Mutations in a minibinder against a Nocardiopsis DUF3291 protein

The target was a DUF3291 domain-containing protein from Nocardiopsis.

Target sequence: MPFLAQRRHDTVRRTPRRRPNPVGEGGSALRAGWPVLVEARVLRGDRRHLGAFAAALRERARRDPGHLEEVHFLDEGERVRLVSLWRSPGGLRSFVEAAHRDVLAFRAASGAFPEVERTLWWSAAGTPVPPGEAGERAAWLRAHGPGARAFTLSSPVPPPA

Starting binder sequence: MIKIILDGGKLTIDASNVPGLQSAEFEVEVSEDSVTLKGTIKKNNDEIEIDIDVEVPDETAVYPKDGDNPIIILITRKSKKTVEIEIMFL

Predicted starting complex, target first:
């Protein structure tokens, strides 16, 4: 069934592929300092099923060629927080589209959709993500809308020069 | 998540728990074998337009293949004149 998209594609530019240096193996290694996309994801829902949903998403991400690294993972029962590094917004979008099956499976099990809140920003390969940063950027996004400090898949921001 | 119920011609929209939502307007038509959903969602200064016409025997999930707006639209037909629609923002 086709879904009509009404928004013009934003100016997402081609980005070089990157990997964090600790993994250092495998063909397309990232160079330190190259832009990487940081994704902070907050999942909410029925605690009886949310852990399994998060596990399914983590396994799917692990197999996704756009996924670079999981930086933080915190399961709080009715809330799960993840921070991951991705090669590009396009790669993350492909993962999100594939993960609709996990979302539907969660709804089938729990009787309701999960809530998913996603905040994106650019960082540099090799730069740590401090523990409080995801929360601060999510708060900024809610207050100001997409921009250089935080954005969404619907309004992607090009990597810095 | 946005929940839309069309029941006997009465349209109910629940959008009370959608972060960043600015407005949402919908039209729903139900025939014996299809559902038409049209609408406009404004969220985080973005506008999403929905215009779908799908065959819905019991349950149909619609998702954008090109990824402009990563959402799931789940359409559940409860009866010949009752449709429940859920819009999940991915």
């Amino acid at each position: 069934m086709p879904f009509l998209a009404q928004r013009r594609h934003d100016t997402v530019r081609r980005t070089p592929r990157r990997r964090p240096n600790p993994v250092g193996e495998g063909g397309s290694a990232l160079r330190a300092g190259w832009p990487v996309l940081v994704e902070a994801r907050v999942l909410r829902g029925d605690r009886r099923h949310l852990g399994a949903f998060a596990a399914a998403l983590r396994e799917r991400a692990r197999r996704d060629p756009g996924h670079l690294e999981e930086v933080h993972f915190l399961d709080e029962g009715e809330r799960v927080r993840l921070v991951s590094l991705w090669r590009s917004p396009g790669g993350l979008r492909s993962f999100v589209e594939a993960a609709h099956r996990d979302v539907l499976a969660f709804r089938a099990a729990s009787g309701a959709f999960p809530e998913v809140e996603r905040t994106l920003w650019w960082s540099a390969a090799g730069t740590p993500v401090p523990p409080g940063e995801a929360g601060e950027r999510a708060a900024w996004l809610r207050a100001h809308g997409p921009g250089a400090r935080a954005f969404t898949l619907s309004s992607p921001v090009p990597p810095p020069a | 998540m946005i929940k839309i119920i069309l029941d006997g011609g009465k349209l109910t929209i629940d959008a009370s728990n959608v972060p960043g939502l600015q407005s949402a307007e919908f039209e729903v038509e139900v025939s014996e074998d299809s559902v038409t959903l049209k609408g406009t969602i404004k969220k985080n200064n973005d506008e999403i337009e929905i215009d779908i016409d799908v065959e819905v025997p019991d349950e149909t999930a619609v998702y954008p293949k090109d990824g402009d707006n990563p959402i799931i639209i789940l359409i559940t037909r409860k009866s010949k004149k009752t449709v429940e629609i859920e819009i999940m923002f991915l």

All structures and outcomes described here were computed rather than measured, and real binding may differ.

The first design carried Asp46Ser + Asn69Glu. Asp46, on the binder's fifth strand, had hydrogen-bonded to target Ser155, while the loop residue Asn69 had only grazed target Arg93 and Ser154. As a result of the two mutations, predicted affinity increased. The binder shifted, with Ser46 hydrogen-bonding to the backbone of target Ser154 and Glu69 packing against the same residue. A small hydroxyl side chain may have suited this target loop, although neither mutation was tested alone. This became the working design.

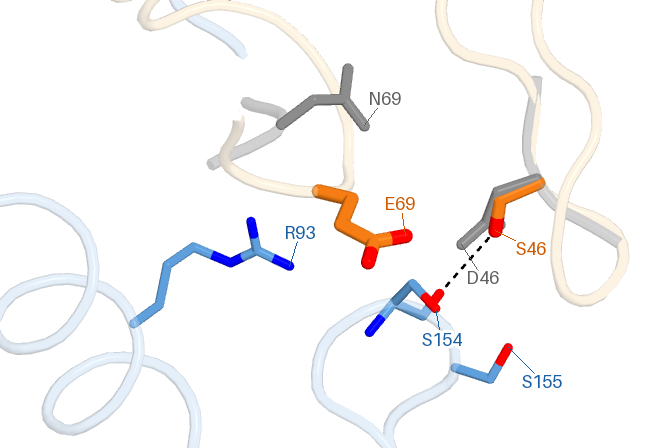
Asp46Ser + Asn69Glu near target Arg93, Ser154 and Ser155, with the old binder laid onto the new pose, old side chains in gray, new ones in orange and target residues in blue. In every panel, a dashed line is a polar contact in that particular model; a bond that most other predictions lack is treated as absent in the text.

Val62Arg + Glu86Val altered the sixth and eighth strands. Val62 had made no stable target contact, whereas Glu86 had formed a salt bridge with target Arg107 and rested on target Phe113. Against the working design, predicted binding was far weaker. Arg62 found no steady partner, and Val86 kept the packing but could not pair with the arginine. Losing that charge pair was the likely cause, even though binder Glu59 took up a salt bridge with Arg107.

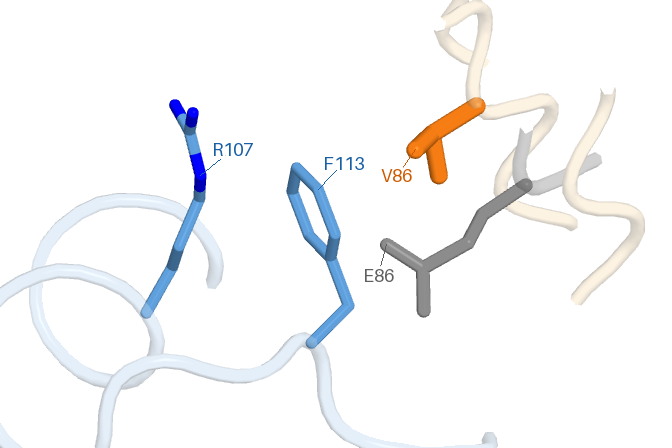
Glu86Val beside target Arg107 and Phe113.

Glu86Arg reversed the charge of the same partner of target Arg107 and Phe113. In this variant, the binder's modelled hold on the target was far weaker. No reliable bound arrangement emerged, so new contacts could not be assigned, but replacing a salt bridge with two neighbouring positive charges would be expected to cause repulsion.

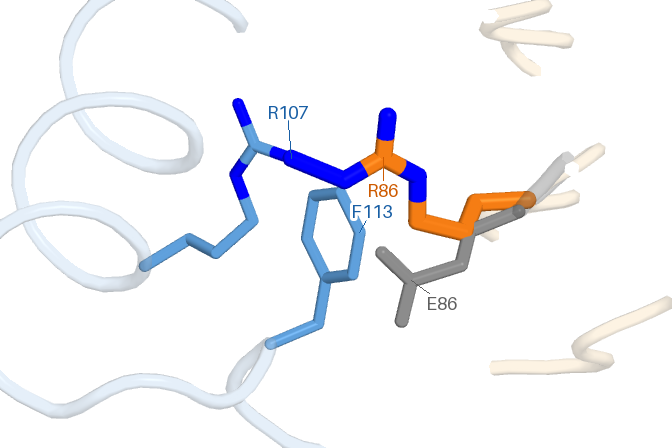
Glu86Arg beside target Arg107 and Phe113.

Lys65Thr + Glu69Tyr changed a binder loop in which Lys65 had brushed target Arg7 and Glu69 had lain against target Ser154. The variant's predicted affinity was essentially maintained. Thr65 packed against target Gln6 and hydrogen-bonded to its backbone, while Tyr69 stayed on Ser154. The added contacts apparently brought little net benefit, and the pair was not carried forward.

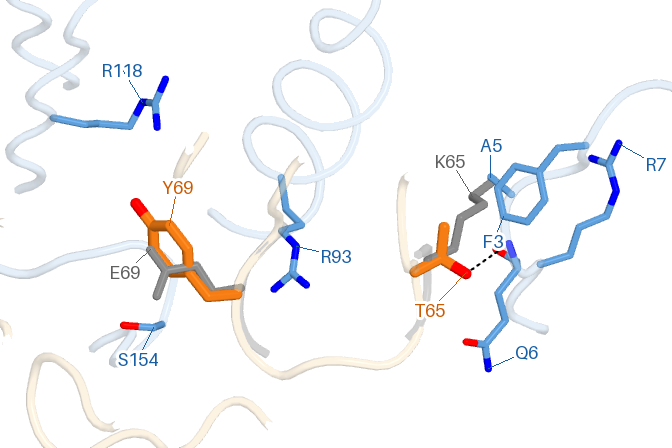
Lys65Thr + Glu69Tyr with nearby target residues, including Gln6, Arg7, Arg93 and Ser154.

Pro70Asn replaced a loop proline that had been in light contact with target Arg93, Val96 and Glu97. The mutation weakened predicted binding. Asn70 settled against target Val96, and binder Glu69 and Leu90 gained contacts, but binder Tyr63 came away from target Glu97. The contacts alone did not explain the decline. Because proline restricts the backbone, it may have been holding the loop in a shape that fitted the target helix.

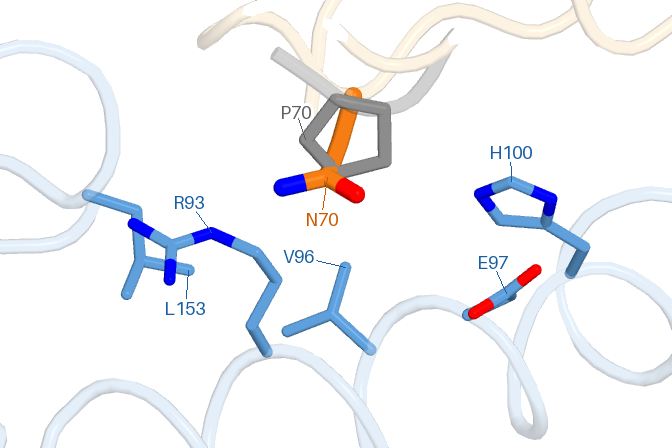
Pro70Asn among target Arg93, Val96, Glu97, His100 and Leu153.

Pro70Asp + Leu90Ala changed that proline together with the binder's C-terminal leucine, which had packed against target His100 and Val103 and made a backbone hydrogen bond to target Arg118. The variant's computed affinity, compared with that of the working design, appeared far lower. The binder could not be placed with confidence. Alanine would have removed much of the leucine's nonpolar surface, and aspartate would have loosened the loop while bringing a negative charge near target Glu97, but their shares could not be separated.

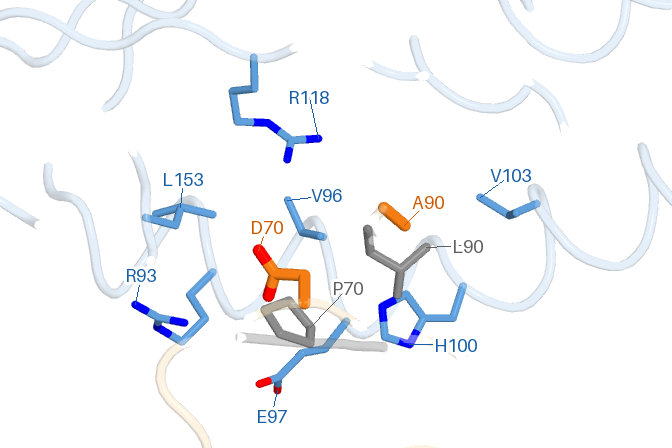
Pro70Asp + Leu90Ala with surrounding target residues, including Val96, Glu97, His100, Val103 and Arg118.

Pro70Ser put a small polar residue in place of the proline bordering target Arg93, Val96 and Glu97. As a result, expected affinity fell sharply, and the complex had no dependable structure. Taken with the asparagine variant, this suggested that the proline's rigid ring mattered more than its light contacts implied. The working design kept Pro70.

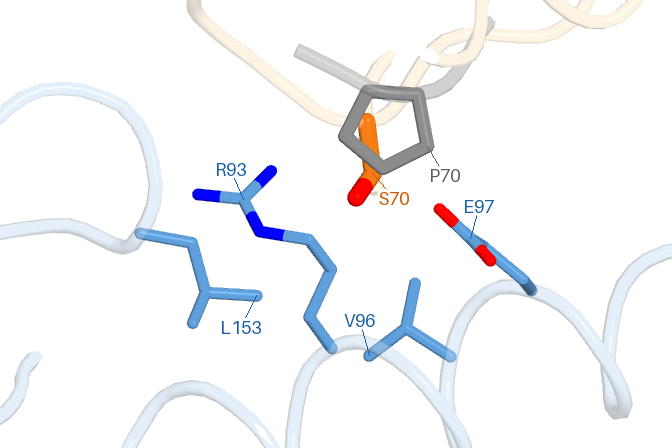
Pro70Ser near target Arg93, Val96, Glu97 and Leu153.

Gly67Gln added a side chain earlier in the same loop, where glycine had scarcely reached target Arg93. Relative to the working design, modelled binding was stronger. The binder repositioned, and Gln67 made a backbone hydrogen bond to Arg93. Since this was a main-chain contact, the benefit may have come from making the loop less flexible rather than from the glutamine amide. The mutation entered the working design.

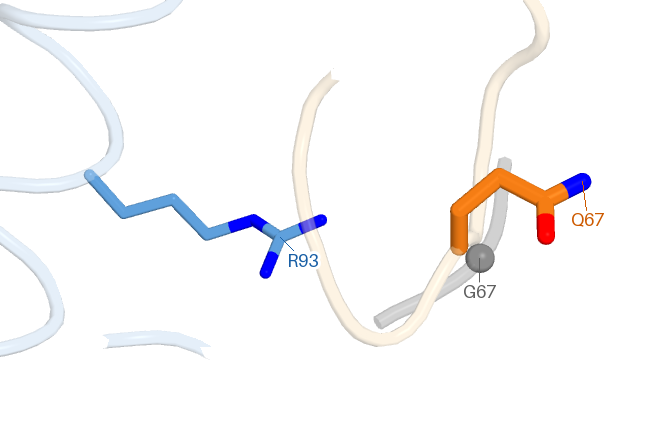
Gly67Gln beside target Arg93.

Ala61Ile + Ile72Met changed the sixth and seventh strands where they faced the target helix. Ala61 had touched target Leu104, and Ile72 had sat against target His100, Val103 and Leu104. In this variant, the binder's predicted hold was weaker. Both new residues kept those partners, and Met72 also reached target Phe113, so the contacts offered no clear explanation. Extra bulk at position 61 or the greater flexibility of methionine may have worsened the fit, and neither was retained.

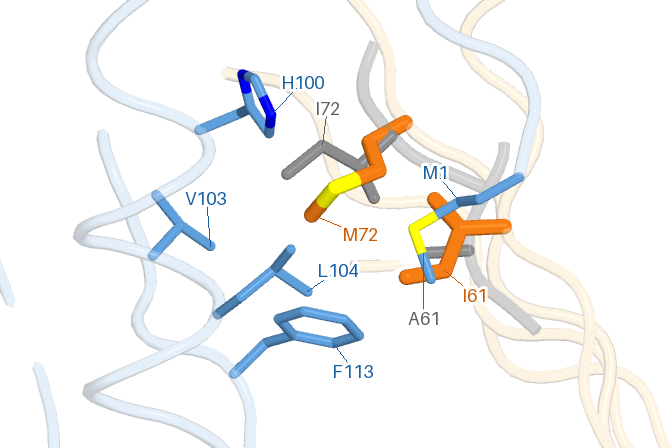
Ala61Ile + Ile72Met with target residues including His100, Val103, Leu104 and Phe113.

Asp68Pro replaced a loop residue that had made a backbone hydrogen bond to target Arg93. The variant's computed affinity for the target increased. Pro68 preserved that bond and packed against target Ser154, while binder Pro70 came to rest on target Val96. Proline plausibly fixed the loop in a useful conformation, in keeping with the results at positions 67 and 70. The working design now included Pro68.

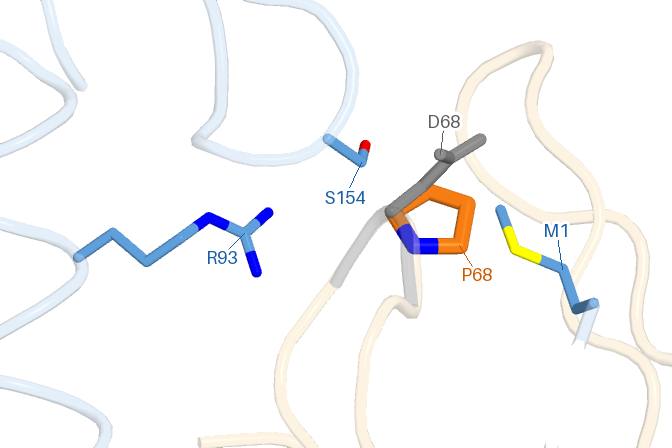
Asp68Pro with target Met1, Arg93 and Ser154.

Thr36Lys lay on the fourth strand, where threonine had no persistent contact with the target. It left predicted binding about unchanged. Lysine likewise found no steady partner, presumably because the position lay outside the interface, and the mutation was not kept.

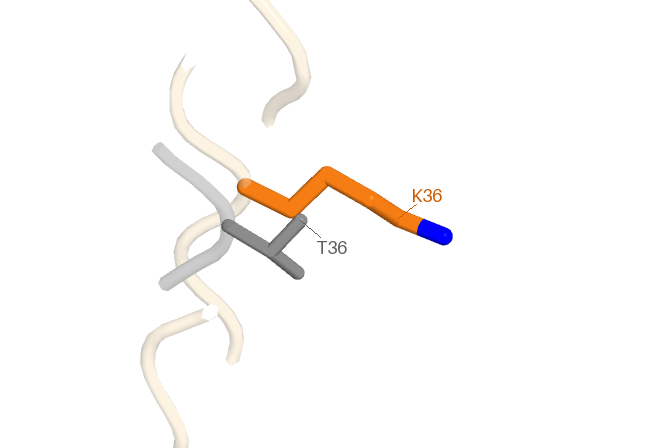
Thr36Lys, with no target residue close enough to be drawn.

Lys43Ile, on the same strand, replaced a lysine that had skimmed target Ser154. The variant's modelled affinity seemed about the same as that of the working design. Isoleucine remained just as marginal, probably burying too little surface to benefit from its hydrophobicity. Binder Glu69 gained a hydrogen bond to Ser154 and binder Pro70 met target Leu153, without evident effect. Lys43 was retained.

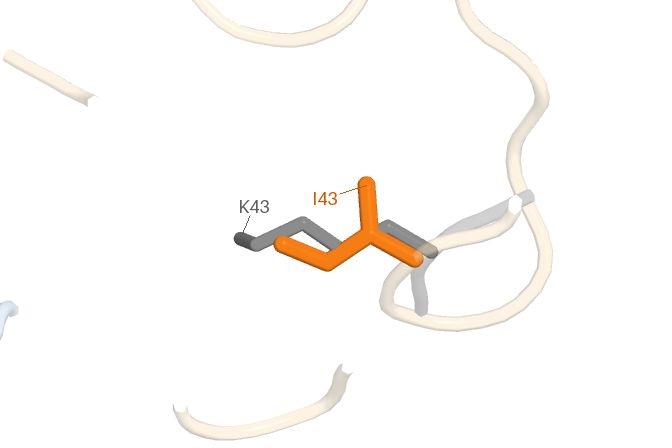
Lys43Ile, with no target residue near enough to be shown.

Glu86Asn put a shorter, neutral amide in place of the glutamate that paired with target Arg107 and lay on target Phe113. As a result, predicted affinity decreased. Asn86 kept the packing and lost the salt bridge, and binder Glu59 again paired with Arg107 without making up the difference. Every replacement tried at position 86 thus pointed to the value of a negative charge at that particular spot.

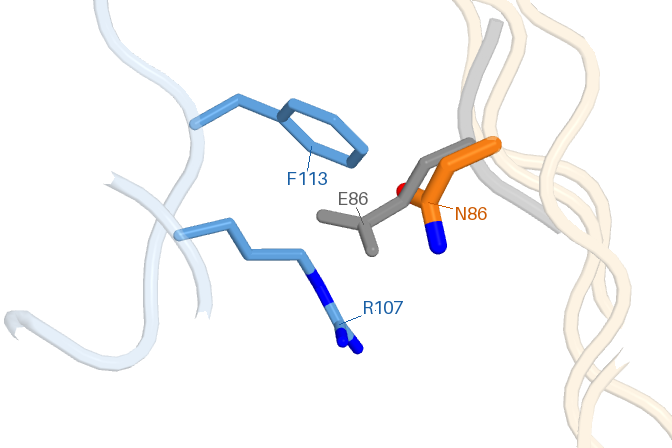
Glu86Asn beside target Arg107 and Phe113.

Ala61Ser added a hydroxyl to the sixth-strand alanine, which at this stage made only glancing contact with target Arg7. Against the working design, expected binding was roughly equivalent. Ser61 lightly touched target Leu104, suggesting that a small side chain was tolerated here whether polar or not. Alanine stayed in place.

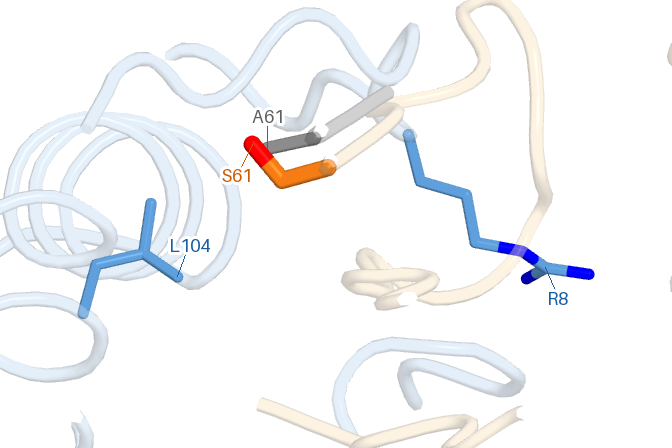
Ala61Ser near target Arg8 and Leu104.

Tyr63His + Gln67Leu changed two loop residues. Tyr63 had packed against target His100 and Leu104, and Gln67 had made a backbone hydrogen bond to target Arg93. In this variant, the binder's computed hold on the target was stronger. His63 stayed on His100 and hydrogen-bonded to target Glu97, while Leu67 preserved the backbone bond. Histidine may have suited this polar part of the helix by offering both a flat ring and a well-placed hydrogen-bond donor, but its effect was not isolated from that of leucine. Both mutations were carried forward.

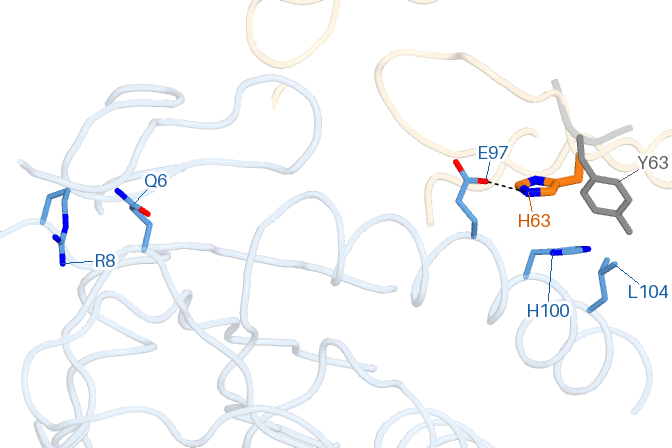
Tyr63His with target Gln6, Arg8, Glu97, His100 and Leu104.

Glu69Gln removed the charge from a loop residue that by then only grazed target Arg93 and Ser154. The variant's predicted affinity was about maintained. Gln69 made the same faint contacts, implying, as the tyrosine variant had, that this position did not need a negative charge. The mutation was not adopted.

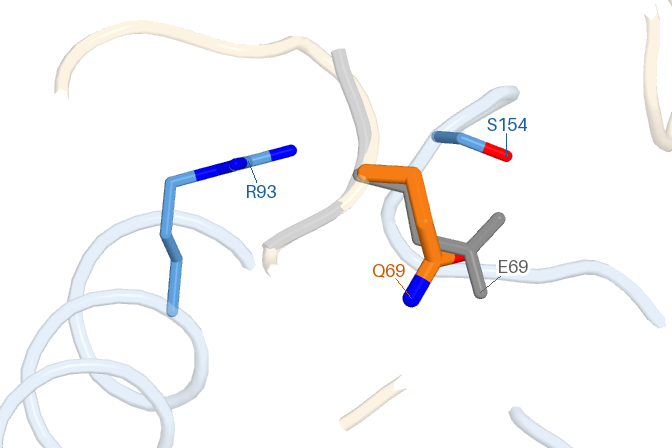
Glu69Gln beside target Arg93 and Ser154.

The best design overall differed from the start by Asp46Ser + Tyr63His + Gly67Leu + Asp68Pro + Asn69Glu. It was predicted to bind far more strongly than the starting binder, and its interface was modelled with confidence.

Best binder sequence: MIKIILDGGKLTIDASNVPGLQSAEFEVEVSEDSVTLKGTIKKNNSEIEIDIDVEVPDETAVHPKDLPEPIIILITRKSKKTVEIEIMFL

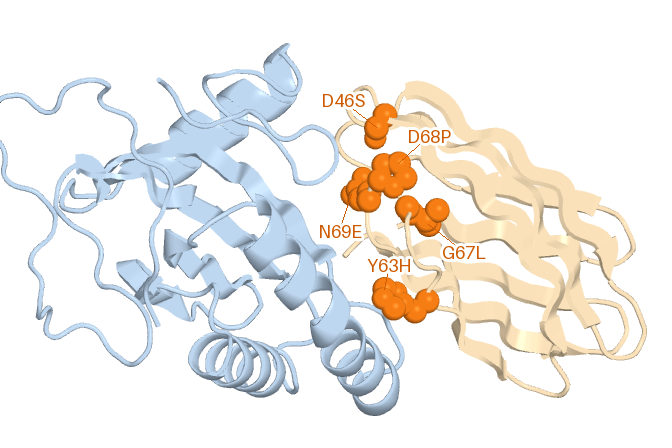
The whole final complex, with the target in pale blue, the binder in pale orange and the side chains that differ from the start as orange spheres.

Taken together, the predictions favored a binder that laid the nonpolar side chains of Ile72, Leu74, Met88 and Leu90 across the target surface around His100, Val103, Leu104, Phe113 and Val116. Binder Met1 and a small residue at position 61 flanked this patch. Its importance was inferred mainly from the structures, since Ile72 and Leu90 were changed only in double mutants and Met1, Leu74 and Met88 were never varied. Beside it, the predictions favored glutamate at binder position 86, paired with target Arg107.

Along target Arg93, Val96 and Glu97, they favored what appeared to be a restrained binder loop, with prolines at 68 and 70 and glutamine or leucine rather than glycine at 67. Histidine at 63, introduced with that leucine, supplied a hydrogen bond to Glu97. Binder Asn44 and Ser46 provided polar contacts with the target loop at Ser154 and Ser155, while binder positions 36, 43, 65 and 69 tolerated the changes tried. The changes to avoid, on these predictions, were neutralizing or reversing the charge at 86, replacing Pro70 with a polar residue, with or without shortening Leu90, and combining isoleucine at 61 with methionine at 72.